# Designing a minibinder against a YraN family protein

How can a small protein cover greasy side chains while also accommodating the acids and amides beside them? Burying nonpolar surface is generally favorable, but a polar group that loses its water needs a new partner. That is the problem at this site on a YraN family protein from Candidatus Paracaedibacteraceae bacterium 'Lake Konstanz'.

Target sequence: MQGESVALAFLNLHGYHILAKRYRTPYGEIDIIARYETMIVCVEVKTRSTLNASLHAIQVRQQERIMNAYLHFIQSFPDYANDAVRFDVIVCAPNSKPLHIKNAFEANHD

Starting 67-residue minibinder: MRRPLSPFERFALAAYRRFRARNGPDADPADVPFSSADPNDPFFFPQLPAGSRLLKRLAVRVLRRLL

Folding the sequences together gives this model.
């Protein structure tokens, strides 16, 4: 995926170590799992159009799926279970720098 | 036949059961304290900060679906 490749390059450039790509479980998925210093960062990659289109209820279901994938990840790789976690969004658009929204799921308006 | 619970569903239900054991059979799932630095809290989740809105939002949603 073109946007995912841009997000990966962006994260590497800014000091993130990529741990997994397209991490899929029976209960959810995460586009990119990275480590920044001692923090686990779960990243969802979006386009500008997909960012604006979702109903709130669909967004909350997506967040539940990402949480389930994260929990599966630390169960599978327990060395990361003591690290803090952050959930981020990277928005990609053609001919623009990516927009990195840190801690994106804590800013819920409902 | 019921589907297996997701990892987060299992976490939330176990935390609620501990909360209910201390607060009685009519304990409201919406009153469960979510996320804490205290390992004795029913919803000890040290990977997120205390008072995480994400953790509370997801836990309440899941418990209302399961209960």
């Amino acid at each position: 995926m073109q946007g995912e490749s841009v997000a990966l390059a962006f994260l590497n450039l800014h000091g993130y170590h990529i741990l997994a790509k397209r991490y899929r479980t029976p209960y959810g998925e995460i586009d990119i799992i990275a480590r920044y210093e001692t923090m686990i960062v779960c990243v969802e990659v979006k386009t500008r159009s997909t960012l604006n289109a979702s109903l709130h209820a669909i967004q909350v279901r997506q967040q539940e799926r990402i949480m389930n994938a994260y929990l599966h990840f630390i169960q599978s790789f327990p060395d990361y279970a003591n690290d803090a976690v952050r959930f981020d969004v990277i928005v990609c658009a053609p001919n623009s720098k990516p927009l990195h929204i840190k801690n994106a799921f804590e800013a819920n308006h409902d | 036949m019921r589907r297996p619970l997701s990892p987060f569903e299992r976490f939330a239900l176990a935390a609620y059961r501990r909360f209910r054991a201390r607060n009685g059979p009519d304990a409201d799932p919406a009153d469960v304290p979510f996320s804490s630095a205290d390992p004795n809290d029913p919803f000890f989740f040290p990977q997120l900060p205390a008072g995480s809105r994400l953790l509370k939002r997801l836990a309440v949603r899941v418990l209302r679906r399961l209960l």

All structures and binding effects here are computed estimates that only experiments could confirm. Every mutation is in the binder, and each mutant is built from and compared with the current lead, the best design so far.

## The binder's second helix and its surroundings

What does p.Leu58Ile do? Predicted binding is much weaker. Like leucine, isoleucine packs against the target's Gln63, Glu64 and Met67, and binder Leu54 even gains contact with Met67. These contacts do not explain the loss, though isoleucine's branching near the backbone may suit this helix poorly.

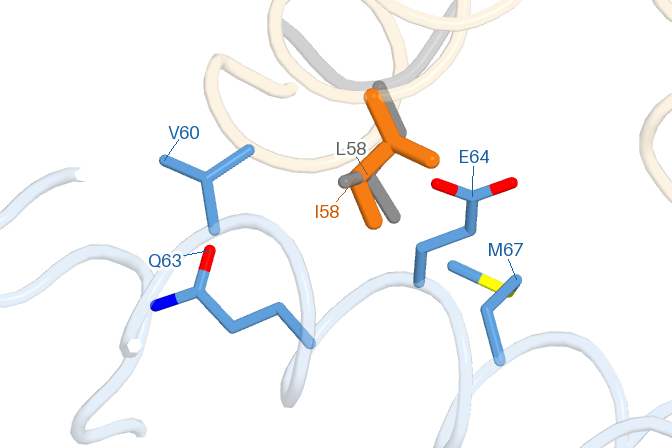
Mutation p.Leu58Ile beside target Val60, Gln63, Glu64 and Met67, with the old side chain gray, the new one orange and target residues blue. In every panel, a dashed line is a polar contact in that particular model; some don't hold up in repeat predictions, and the text doesn't count them.

How does p.Arg53Met fare? It is disfavored by the calculation. The position keeps its backbone hydrogen bond to target Glu106, but binder Leu54 loses its own and trades target Gln63 for Met67, which binder Phe45 leaves. Arginine's charge may help position the helix near the acid.

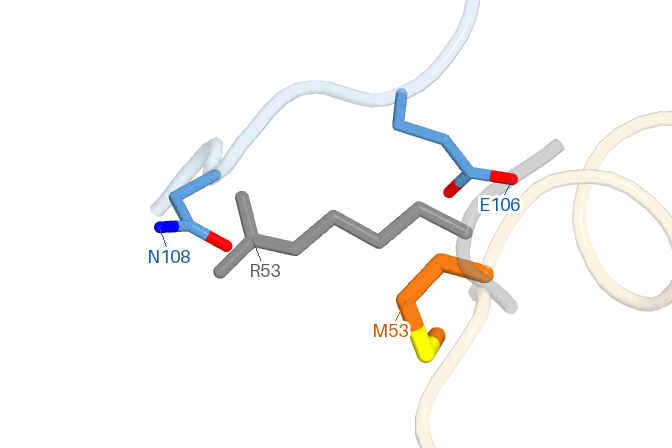
Mutation p.Arg53Met with target Glu106 and Asn108.

What follows from p.Leu5Arg + p.Leu48Phe + p.Leu54Phe? Predicted binding is stronger, and this mutant becomes the current lead. Binder Arg5 packs against and makes a backbone hydrogen bond to target Tyr27, which leucine only grazed. Binder Phe48 adds target Met67 to its Val85 contact, while Phe54 adds Met67 and Glu106 to packing against Gln63, Phe87 and Phe105. Binder Pro4 and Phe45 lose contacts. The rings plausibly fill the hydrophobic patch better, but no single mutation can be credited.

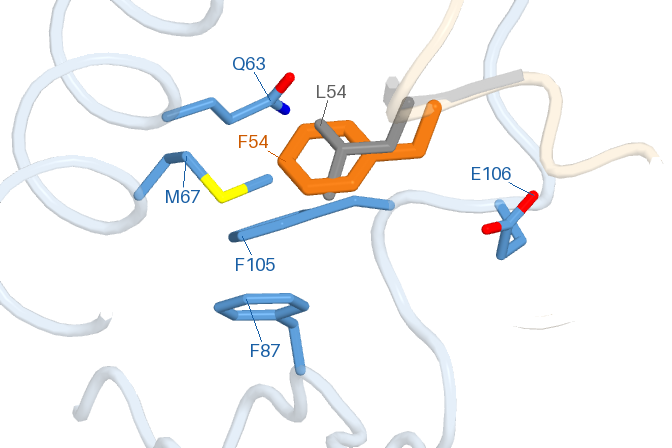
Mutation p.Leu54Phe among target Gln63, Met67, Phe87, Phe105 and Glu106.

How does p.Phe54Val compare? It is expected to be a much weaker binder. No reliable bound arrangement emerges, perhaps because valine is too short to span the surface from target Gln63 to Phe105.

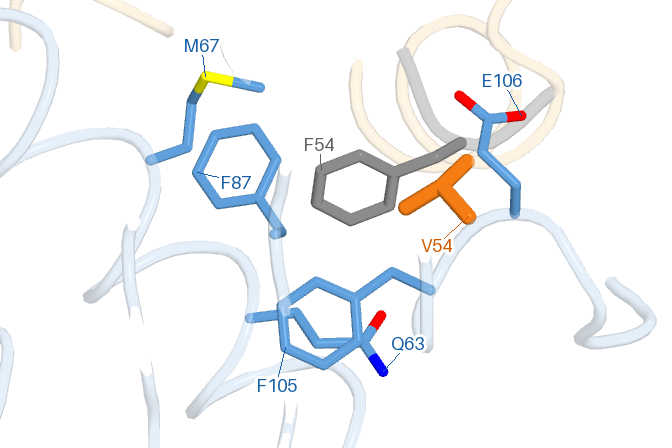
Mutation p.Phe54Val, overlaid on the earlier pose, with target Gln63, Met67, Phe87 and Phe105.

What is the effect of p.Leu58Met? The mutant is far inferior by the score. Methionine keeps target Glu64 and Met67 but loses Gln63, and binder Arg5 stops packing against target Tyr27. Together with the isoleucine result, this suggests that leucine's shape matters beyond its hydrophobicity.

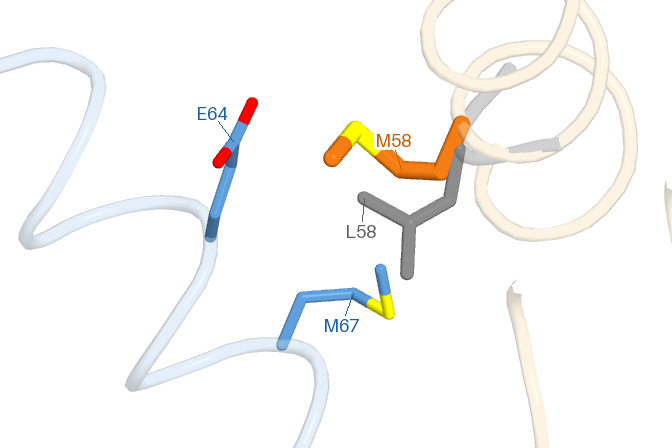
Mutation p.Leu58Met near target Glu64 and Met67, with the old binder overlaid on the new pose.

## The loop and helix around target Val85 and Phe105

What happens with p.Arg5Leu + p.Gln47Gly + p.Lys56Arg? Predicted binding is much weaker. Binder Gly47 keeps the backbone pairing with target Val85 but loses glutamine's hydrogen bond to the Ala81 backbone and its packing against Tyr70, Ile74 and Ala81. Binder Leu5 only brushes target Tyr27, and position 56 has no lasting contact either way. The missing glutamine is a plausible cause, though it is not isolated.

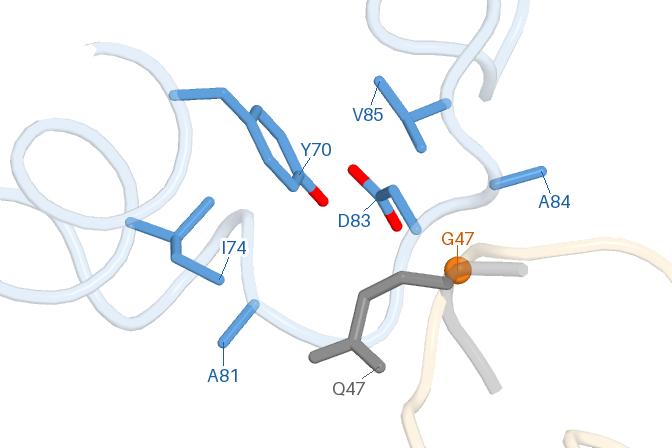
Mutation p.Gln47Gly near target Tyr70, Ile74, Ala81 and Val85.

Where does p.Arg57Lys leave the design? Predicted binding is about the same, so the current lead stays. Arginine hydrogen-bonds to the backbone of target Phe105 and Asn108, whereas lysine only skims His56, Val60 and Gln63. Those bonds apparently add little.

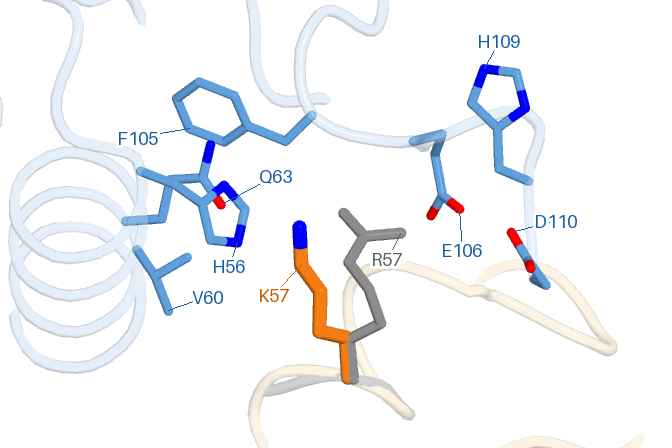
Mutation p.Arg57Lys with target His56, Val60, Gln63 and Phe105.

What comes of p.Pro46Val + p.Phe48Val + p.Phe54Tyr? The calculation heavily disfavors it and finds no dependable pose. Binder Pro46 had little target contact but may stiffen the loop, Val48 offers less surface to target Met67 and Val85, and Tyr54 brings a hydroxyl toward a greasy patch. Any of these could contribute.

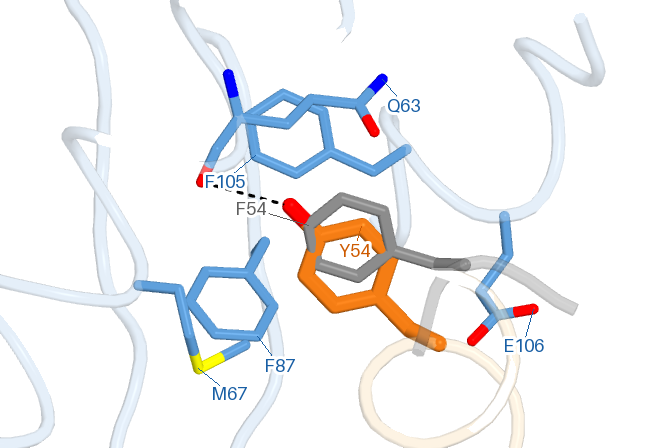
Mutation p.Phe54Tyr among target Gln63, Met67, Phe87 and Phe105.

How does p.Arg5Leu + p.Gln47Leu + p.Leu58Arg perform? It is expected to be a far weaker binder, and its placement is uncertain. Leucine at binder position 47 cannot make a side-chain hydrogen bond to target Ala81, and Arg58 puts a charge where leucine met target Met67. The individual effects remain unresolved.

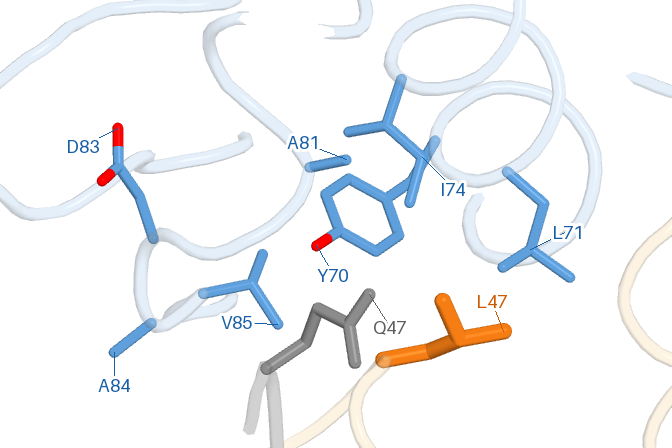
Mutation p.Gln47Leu, overlaid on the earlier pose, near target Tyr70, Ile74, Ala81 and Val85.

## The binder's N-terminal segment

What about p.Arg5Leu alone? The mutant is roughly level by the score and is not carried forward, although it gives up the hydrogen bond and most contact with target Tyr27. This suggests that the earlier gain came mainly from one or both phenylalanines, and that the combinations containing p.Arg5Leu suffered from their other mutations.

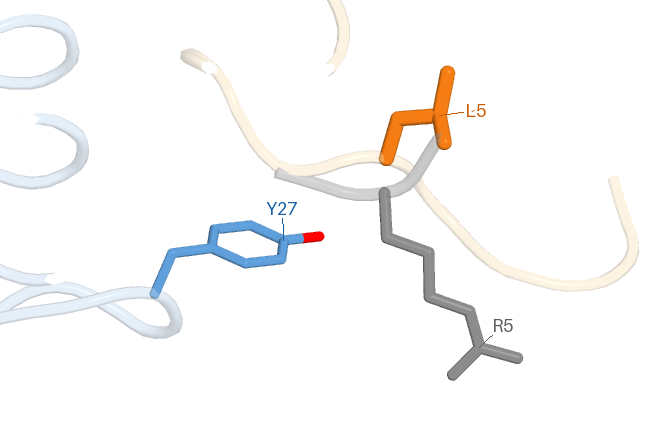
Mutation p.Arg5Leu beside target Tyr27.

What does p.Arg5Phe + p.Ser6Val + p.Phe8Leu bring? Predicted binding is much weaker, with no trustworthy complex. In the current lead, binder Ser6 hydrogen-bonds to target Asn68, and Phe8 lies against target Met67 and Leu71. Valine lacks the hydroxyl and leucine the broad ring, but neither loss is tested alone.

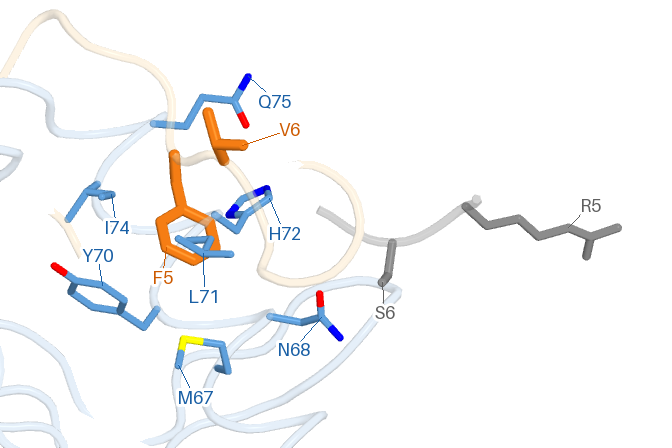
Mutations p.Arg5Phe + p.Ser6Val, overlaid on the earlier pose, with target Met67, Asn68 and Leu71.

## The surface between target Val60, Val85 and Glu106

How does p.Phe48Tyr + p.Pro49Glu + p.Ser52Asn turn out? It is far inferior by the score. Binder Tyr48 leaves target Met67 and scarcely reaches Val85, Asn52 loses serine's hydrogen bond to target Glu106, and Glu49 finds no steady partner. Binder Gln47 also loses its backbone pairing with Val85, suggesting that the whole loop is displaced.

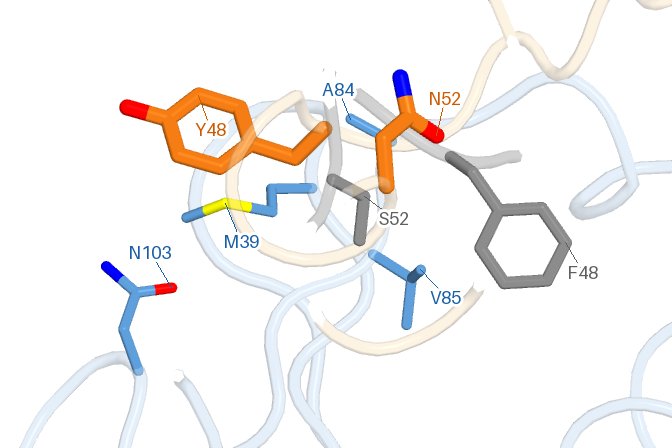
Mutations p.Phe48Tyr + p.Ser52Asn with target Met39, Ala84, Val85 and Asn103, the old binder overlaid on the new pose.

What results from p.Phe54Arg + p.Arg57Asn + p.Val62Ile? Predicted binding is far weaker, and no convincing pose is found. Binder Arg57 previously bonded to the target backbone and Val62 touched target Glu64. Replacing the ring at 54 with a charge beside target Phe87 and Phe105 is a likely, though unproven, cause.

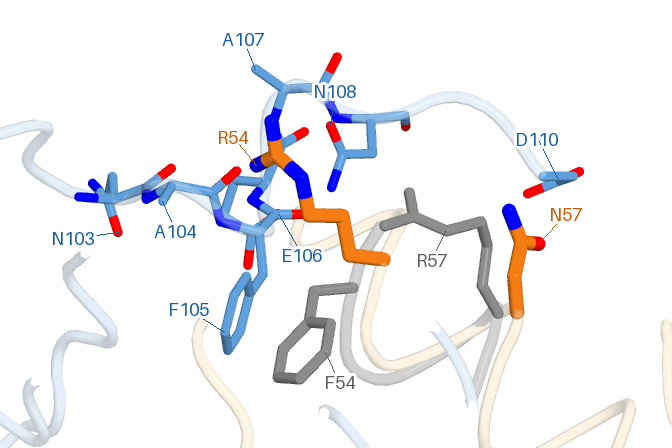
Mutations p.Phe54Arg + p.Arg57Asn, overlaid on the earlier pose, near target Phe105, Glu106 and Asn108.

What does p.Arg57Tyr change? The calculation favors it, making it the current lead. Tyrosine exchanges arginine's hydrogen bonds for packing against target Val60 and His109. Binder Arg53 and Phe54 also reach His109, and binder Arg61 gains a salt bridge with target Glu64. A broad ring seems to suit this edge better than either flexible cation.

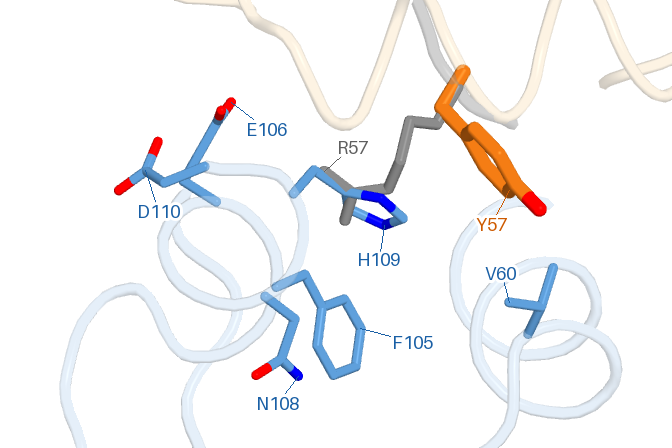
Mutation p.Arg57Tyr with target Val60, Phe105, Asn108 and His109.

How does p.Gln47Pro fare? It is expected to be a weaker binder. Proline keeps the backbone bond to target Val85 and packs against it, but loses Tyr70 and the hydrogen bond to Ala81. Binder Phe48 picks up Tyr70, apparently without compensating. Glycine and leucine also lack the amide, supporting a role for it.

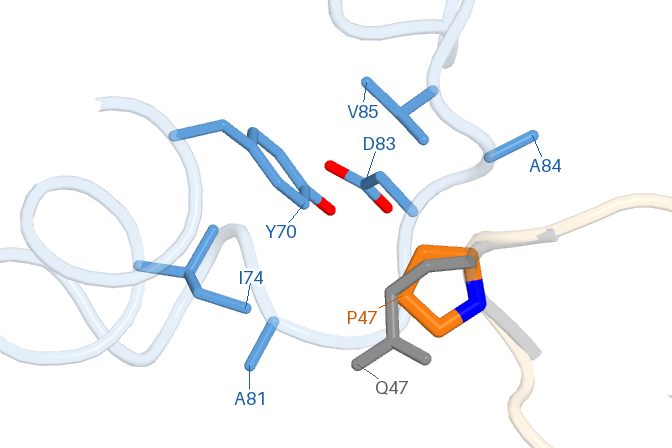
Mutation p.Gln47Pro near target Tyr70, Ala81 and Val85.

What is the effect of p.Phe54His? Predicted binding is much weaker. Histidine hydrogen-bonds to target Gln63 and still packs against it and Phe105, but loses Met67, Phe87, Glu106 and His109. Binder Ser52 and Arg53 also lose their bonds to Glu106. A smaller, polar ring appears unable to replace phenylalanine's nonpolar coverage.

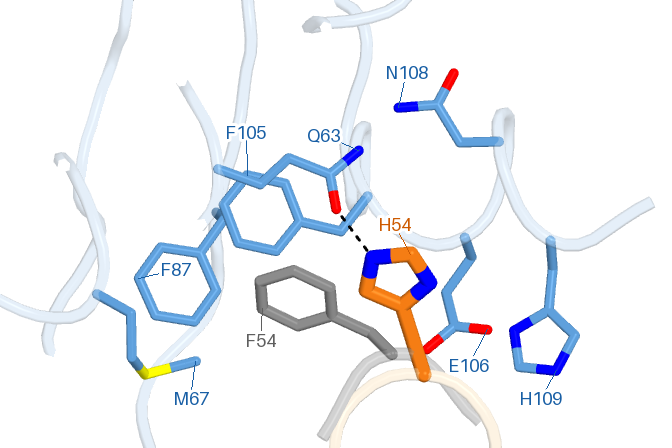
Mutation p.Phe54His among target Gln63, Met67, Phe87, Phe105 and Glu106.

## What this target asks of a binder

The best design overall carries p.Leu5Arg + p.Leu48Phe + p.Leu54Phe + p.Arg57Tyr. It has a confidently modelled interface and stronger predicted binding than the start.

Final sequence: MRRPRSPFERFALAAYRRFRARNGPDADPADVPFSSADPNDPFFFPQFPAGSRFLKYLAVRVLRRLL

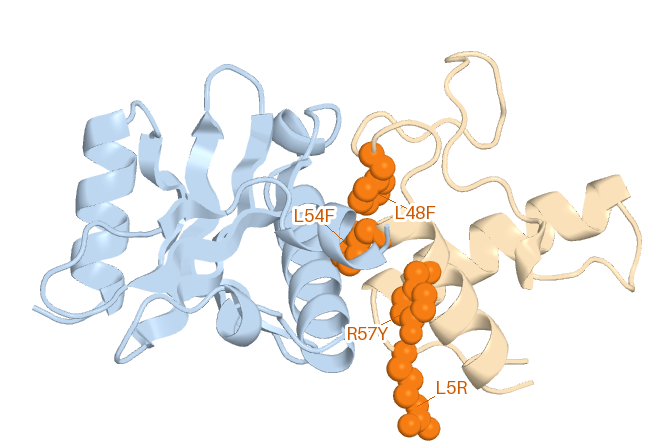
The final complex, with the target pale blue, the binder pale orange and side chains that differ from the start as orange spheres.

The predictions favor a nonpolar center: binder Phe54 against target Met67, Phe87 and Phe105, Phe48 against Met67 and Val85, and Leu58 against Glu64 and Met67. At the edge, they favor binder Tyr57 against target Val60 and His109, Gln47 bonding to the Ala81 and Val85 backbones, and Arg53 near Glu106. Position 5 accepts arginine or leucine.

Other modelled contacts are not tested individually. Binder Ser6 and Ser52 hydrogen-bond to target Asn68 and Glu106 respectively, Phe8 covers Met67 and Leu71, and Arg61 and Arg65 pair with Glu64.

The calculations argue against small or polar replacements for binder Phe54, even similar hydrophobic substitutes for Leu58, and removal of the Gln47 amide. Changes to Phe48 are also disfavored, though only seen in combinations.